Q: What is the target?

A: It is UDP-glycosyltransferase 89B1-like from walnut, Juglans regia, possibly just one domain of it.

Q: These are the starting sequences.

Target: MANITNPATKTNSVFQANKKEDKLAIERQLSWLDARPDNSVVYVCFGSRAVLTQRQMDVLTAALEQSGVQFVLCVRVLRKDEQQQANADHGVIPDGFEDHMEGRGFVIRGWAPQVTILSHQAVGVFVTHCGWNSVLEGITAGVVMLTWPMGADQYWNAKLLVDELGVAIRACEGTHSIPKSDELARLLAISVDETRPERLLARELSAAAVSAVNGGSSYTNLDEFIKQLGDLGK

Starting minibinder: MDDDDSKSKRRNIIVLEIILDLVGRELERLFEEDEDIDEETKEKIIKILEKAIDFLDFMAKNPEHKDFFENLRDEFKGMLEAVKEN

Computed backbone of the complex, before any changes:
């Protein structure tokens, strides 16, 4: 985050405008989240490389609507060379969806301050493709994850989250997978339920992670986070 | 279904690997953000690295994951020497 906004590496007029717009956009996003109950918001992001097909986007937006959850939906903005590729199937948000969902959902086009959003107390669920960086960010934030791996190591990362760690619920799997919208809506709705067992485990893992990455406090020294992980020699 | 004790040990190792990856990333962030690391940040980095190295030495006695822990320990030792030299 810090280096991409460094004005010393960019033209002053262009980057000052982008930096100001980024800051205003972040403030609007946080202000919207501030008005939401704790753990009530589902954050949806499939990383910088994944592009949903139109069918996948239609199912996702229908499921978000049907589920009744509050959400932040990140959509990738394609570069001009990618838009000009004749066979590209890249989903756009259906016309009227944002207006219809006003007050319940927030759409971010392009770069999102993912760590900042995930760290907000209103965000309790992360729908993710399970790229390793996103997995670590979700763990640190202590959110329940809904997994939709689409390639590379993401299938193994999703298995780890669901089967070994118990902090995630499997939503869908596969680059071309099309979930049923009513089933995805059901998973979204149950994922915000405070009684889910995944939520306790996510909070415990987050506490250990946060303790480990911060020095000089009672929760951040290495000895304390090892106690939280239990005896690894057993 | 696996024995609960065996599954618990596997989960603990996975959690530890994740936590150490996160610690390593935080150390890299602290190092990259400030070419002139102030003394307070330098002391924090040294403290984290020294404790992590001691712990990784202990964990490397476990033959099942010895190579992973020794490799990560050696990376942290390199970082520690670099921080102390600056």

Where is the site?

A: It is a mostly helical surface spanning the target's Trp132 to Leu165 and Leu201 to Lys234, though the 86-residue starting binder has no reliable placement there. Every structure and effect on binding here is a computed judgment, not a measurement. Mutations are always in the binder, and each variant is compared with the working design, the best so far.

Q: True or false: Lys44→Asp/Asn62→Gln would favor binding.

A: True, by prediction, and this becomes the working design. A credible pose appears, with Asp44 in the binder's second helix against the target's Tyr219, and loop residue Gln62 grazing Gly233. Neither mutation can be credited alone.

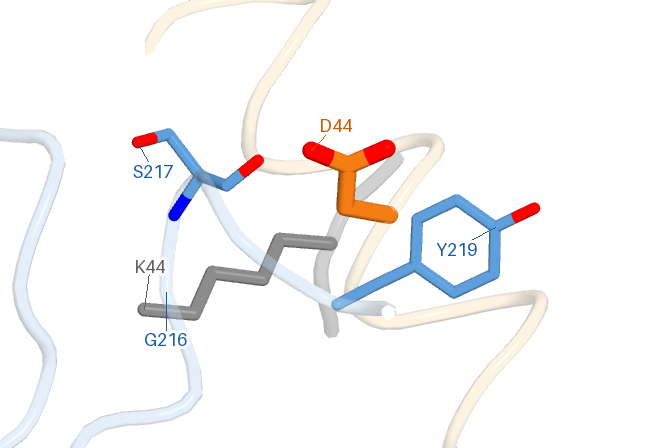
Lys44→Asp near Gly216, Ser217 and Tyr219, with the old binder laid onto the new pose, the old side chain gray, the new orange and target residues blue. Here and below, any dashes link polar atoms that lie close in one sampled model; only those that persist from model to model count as bonds in the text.

Q: Predict the consequence of Asn12→Leu.

A: Probably weaker engagement, so Asn12 stays. It rests on the target's Leu232 from the first helix, and with leucine the pose becomes uncertain. A greasier residue might seem suitable there, so the contacts don't explain the loss.

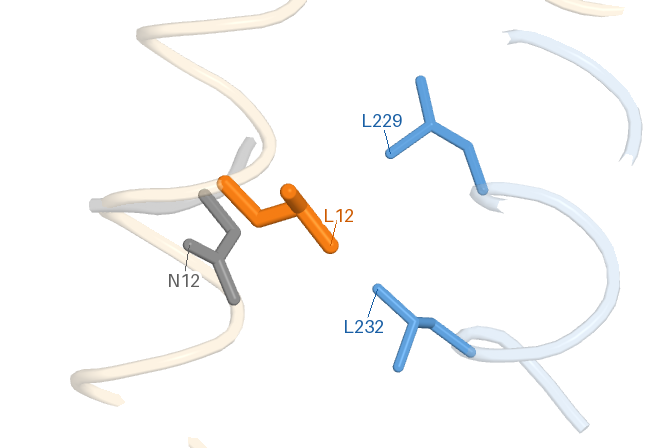
Asn12→Leu beside the target's Leu229 and Leu232.

Q: Before I order Lys47→Arg/Ala52→Ser, does it hurt binding?

A: No, it is predicted to be neutral, and is not kept. In the second helix, neither residue at 47 holds a target contact, and either at 52 only brushes Ile226. The pose shifts, trading some hydrophobic contacts for others.

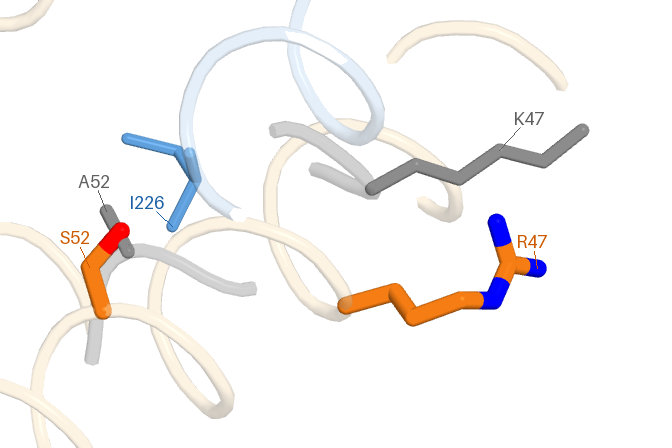
Lys47→Arg/Ala52→Ser with the target's Ile226.

Q: True or false: Leu16→Lys/Phe55→Leu would favor binding.

A: False; it is expected to disfavor binding. Leu16 and Phe55 converge from different helices on the target's Leu229, and Phe55 also covers Ile226 and Gly230. The variant has no dependable pose, perhaps because both sides of that nonpolar contact change together.

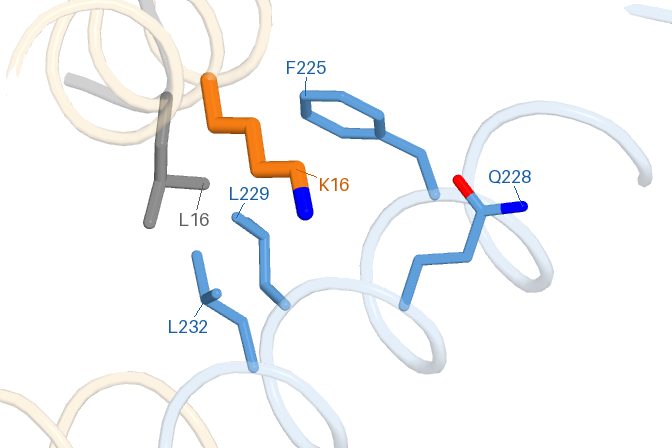
Leu16→Lys near the target's Phe225, Gln228, Leu229 and Leu232.

Q: What would Val23→Trp/Arg25→Ser do?

A: Probably weaken engagement greatly. In the first helix, Val23 sits on the target's Ala212, while Arg25 hydrogen-bonds to Asn133 and lies against Leu136. Tryptophan may be too bulky and serine too short; either could account for the pose becoming unreliable.

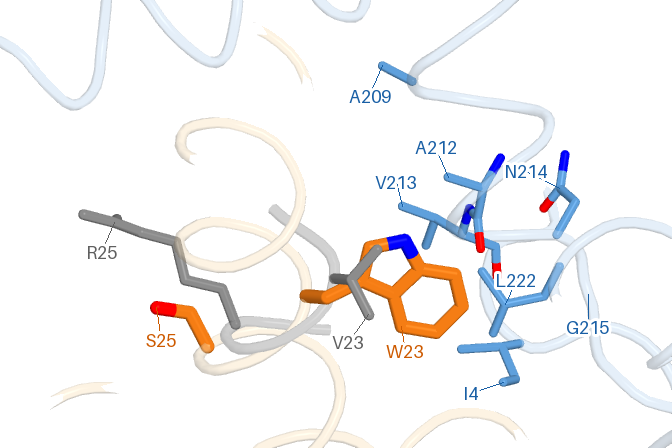
Val23→Trp/Arg25→Ser laid onto the earlier pose, near Ala209, Ala212, Val213 and Leu222.

Q: Does Asn12→Arg/Leu22→Ala hurt binding?

A: Yes, predicted binding suffers badly. Asn12 meets the target's Leu232 and Leu22 meets Leu136, but the variant has no clear placement. Alanine plausibly leaves a hydrophobic gap, although position 12 has already proved sensitive.

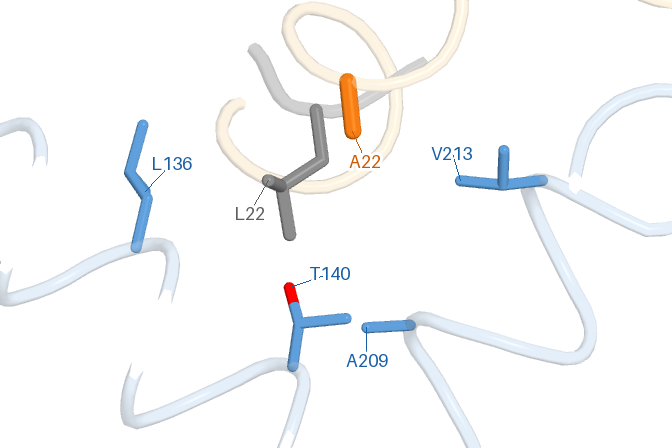
Leu22→Ala laid onto the earlier pose, near Leu136, Thr140, Ala209 and Val213.

Q: True or false: Lys9→Thr/Asp34→Glu would favor binding.

A: False; the prediction is worse, with no trustworthy pose. Neither Lys9 in the first helix nor Asp34 in a loop holds a steady target contact beforehand, so the contacts offer no explanation.

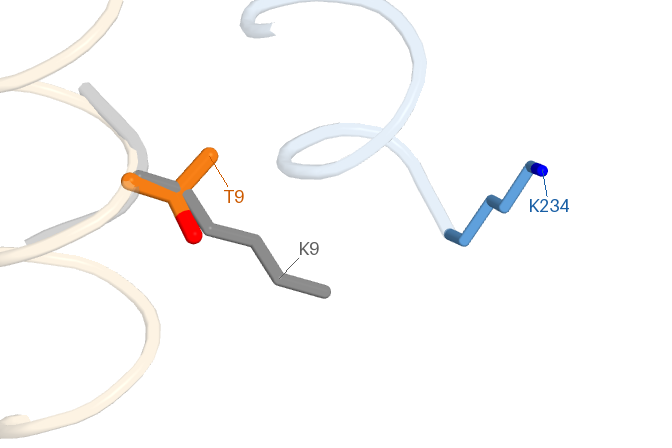
Lys9→Thr near the target's Lys234.

Q: Predict the consequence of Leu30→Glu.

A: Probably no change, so it is not adopted. Leu30, in the first helix, has no lasting partner. Glutamate hydrogen-bonds to the target's Ser218, and the shifted pose brings binder Leu27 onto Ser218 and Tyr219, without net benefit.

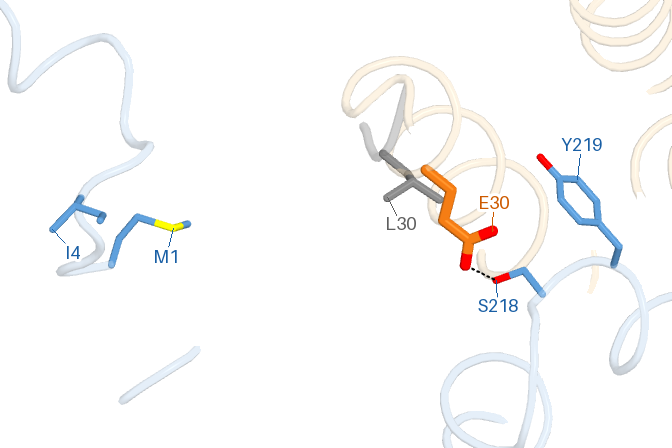
Leu30→Glu with the target's Met1, Ile4, Ser218 and Tyr219.

Q: Would Leu30→Asn hurt?

A: No, it is modelled as neutral, and Leu30 stays. The pose moves, but asparagine, like leucine, finds no steady partner. This position appears tolerant.

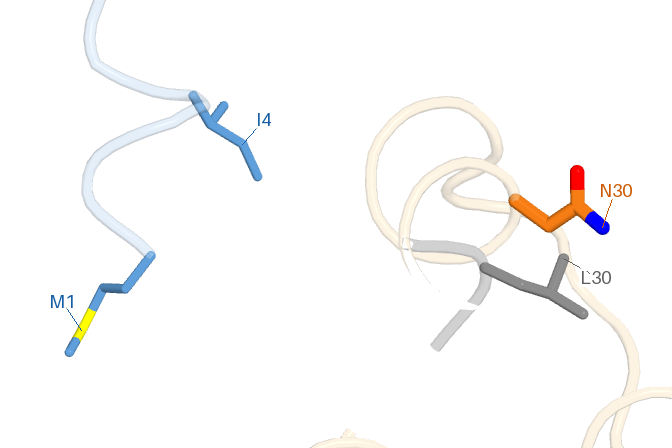
Leu30→Asn near the target's Met1 and Ile4.

Q: True or false: Asp34→Glu alone would favor binding.

A: False; predicted binding is about the same, and it is not kept. The pose shifts, with neither acid engaging the target. That points to Lys9→Thr, or the combination, as the earlier problem.

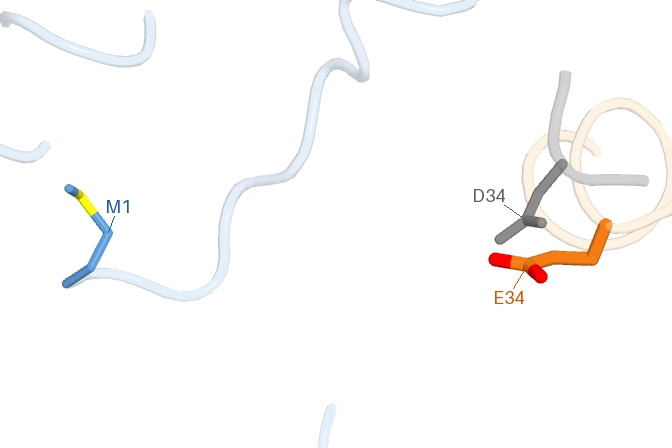
Asp34→Glu near the target's Met1.

Q: What do you expect from Asp21→Tyr/Leu30→Ile?

A: Probably weaker engagement. Asp21, in the first helix, hydrogen-bonds to the target's Trp132, and the variant lacks a convincing pose. Since position 30 tolerates other changes, replacing that small acceptor with a bulky ring is the likelier cause.

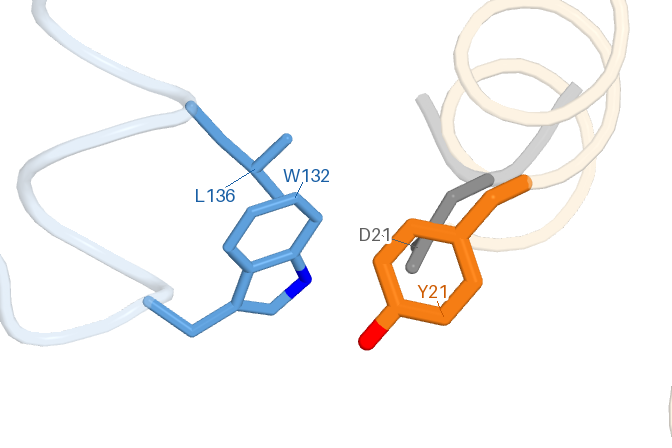
Asp21→Tyr laid onto the earlier pose, beside Trp132 and Leu136.

Q: Before I order Ile18→Leu, does it hurt?

A: Yes, binding is predicted to suffer. Ile18, in the first helix, nestles among the target's Trp132, Ile139 and Leu165. Leucine is equally large but branches differently, and the pose becomes doubtful, suggesting that shape matters here.

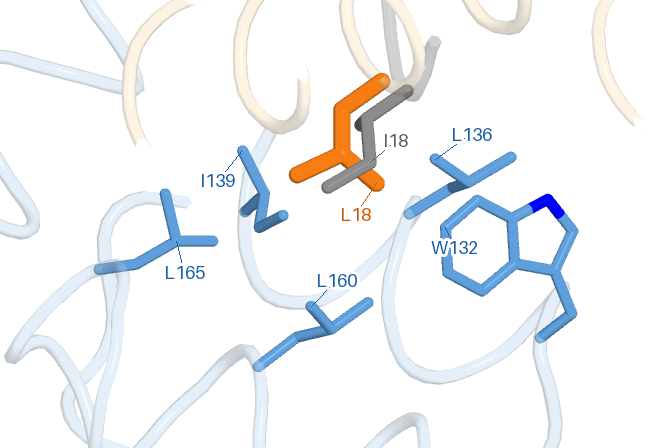
Ile18→Leu among the target's Trp132, Leu136, Ile139, Leu160 and Leu165.

Q: True or false: Glu17→Ser would favor binding.

A: True, with a large predicted gain, making this the working design. Glu17, in the first helix, has no steady contact, and serine merely grazes the target's Leu229. But the pose shifts: binder Arg11 hydrogen-bonds to the backbone of Glu164 and Leu165, and Ile13 reaches Leu232, while Phe55 leaves Ile226. Removing a long, charged side chain may let the helix settle better.

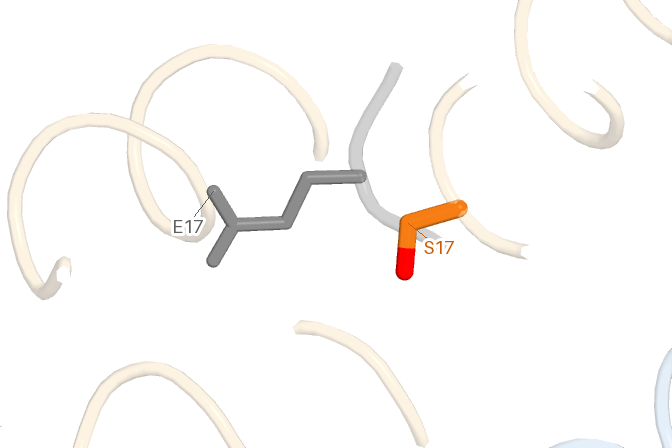
Glu17→Ser, with no target residue close enough to be drawn.

Q: Predict the consequence of Glu28→Phe/Ile45→Met.

A: Probably stronger engagement, and both join the working design. Position 28, in the first helix, has no steady contact either way. Met45, in the second, leans on the target's Tyr219 as isoleucine does, and binder Val23 loses Leu222. These contacts don't explain the gain or say which mutation supplies it.

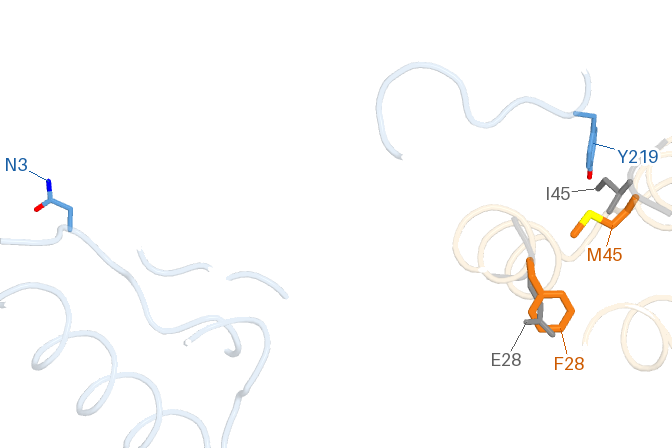
Glu28→Phe/Ile45→Met with the target's Asn3 and Tyr219.

Q: Does Val15→Ile hurt binding?

A: No, it is computed to be neutral, and Val15 stays. This first-helix residue touches the target's Leu205. The larger isoleucine also reaches Leu165, but binder Arg11 and Ile18 lose their packing there, so the changes may cancel.

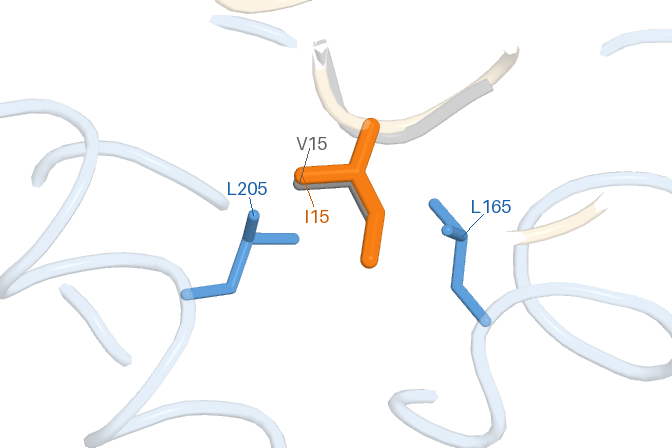
Val15→Ile beside the target's Leu165 and Leu205.

Q: True or false: Leu16→Lys alone would favor binding.

A: False; it is expected to make little difference and is not kept. Lysine retains leucine's contacts with the target's Phe225 and Leu229 and adds Leu232. Its long hydrocarbon stem can presumably stand in for leucine.

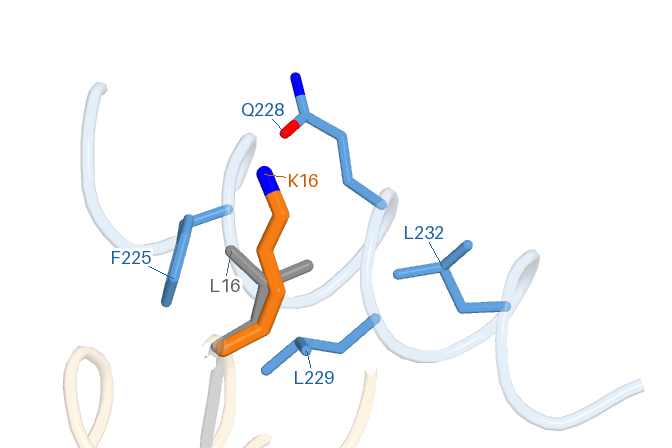
Leu16→Lys against the target's Phe225, Gln228, Leu229 and Leu232.

Q: What would Phe55→Leu do alone?

A: Probably nothing to engagement, so Phe55 stays. Leucine keeps the target's Leu229 and Gly230 and adds Ile226, while other contacts reshuffle. The earlier loss with Leu16→Lys may reflect the pairing, or a less forgiving working design at that stage.

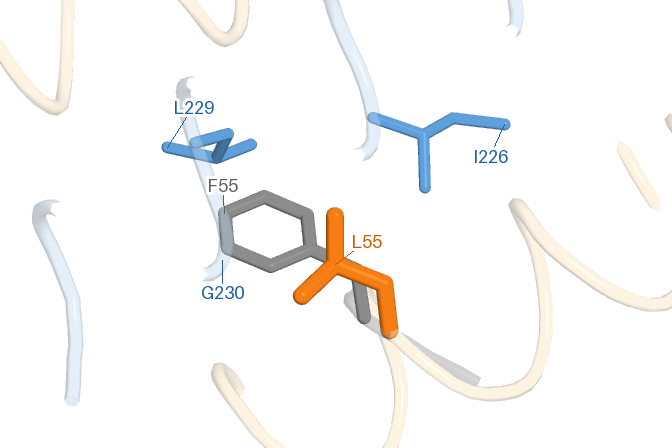
Phe55→Leu beside the target's Ile226, Leu229 and Gly230.

Q: Before I order Arg11→Glu/Ser17→Ala, does it hurt?

A: Yes, predicted binding suffers. Arg11's hydrogen bonds to the backbone of the target's Glu164 and Leu165 vanish, and glutamate only skims those residues. Ala17 loses serine's light touch on Leu229. An acid facing Glu164 is the plausible culprit, though the mutations are not separated.

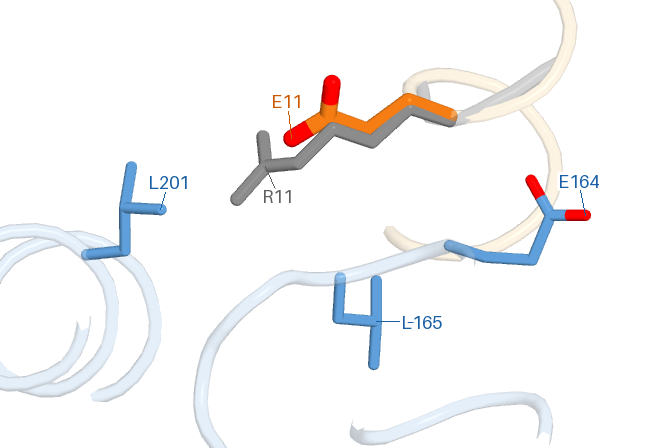
Arg11→Glu near the target's Glu164, Leu165 and Leu201.

Q: Which design is best overall?

A: The one carrying Glu17→Ser/Glu28→Phe/Lys44→Asp/Ile45→Met/Asn62→Gln. It has a confident modelled interface and is predicted to bind far better than the start.

Its sequence is: MDDDDSKSKRRNIIVLSIILDLVGRELFRLFEEDEDIDEETKEDMIKILEKAIDFLDFMAKQPEHKDFFENLRDEFKGMLEAVKEN

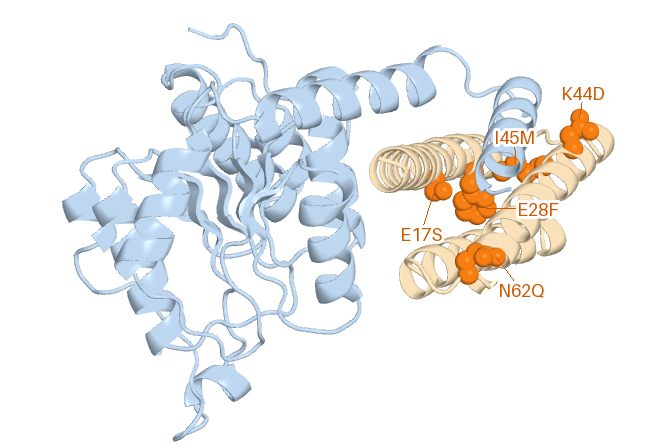
The final complex, with the target pale blue, the binder pale orange and side chains that differ from the start as orange spheres.

Q: What does this target want from a binder?

A: The predictions favor a first helix with well-fitted hydrophobic side chains: Ile18 against the target's Trp132, Ile139 and Leu165, Leu22 on Leu136, Val23 on Ala212 and Val213, and Ile19 and Leu20 around Phe225. Polar partners accompany them, with binder Arg10 and Arg11 at the target's Glu164, Asp21 at Trp132 and Arg25 at Asn133. Position 17 does much better with a small serine than with glutamate.

From the second helix, Asp44, Met45 and Ile48 cover the target's Tyr219, Lys51 pairs with Asp223, and phenylalanine or leucine at 55 meets Leu229. The third helix adds Phe68 and Leu72 on Trp132.

Binder positions 15, 16, 30 and 34 tolerate some single changes. The predictions disfavor leucine at 12 or 18. Less certainly, because the evidence comes from paired mutations, they argue against threonine at 9, an acid at 11, bulky rings at 21 or 23, and shortening 22 or 25.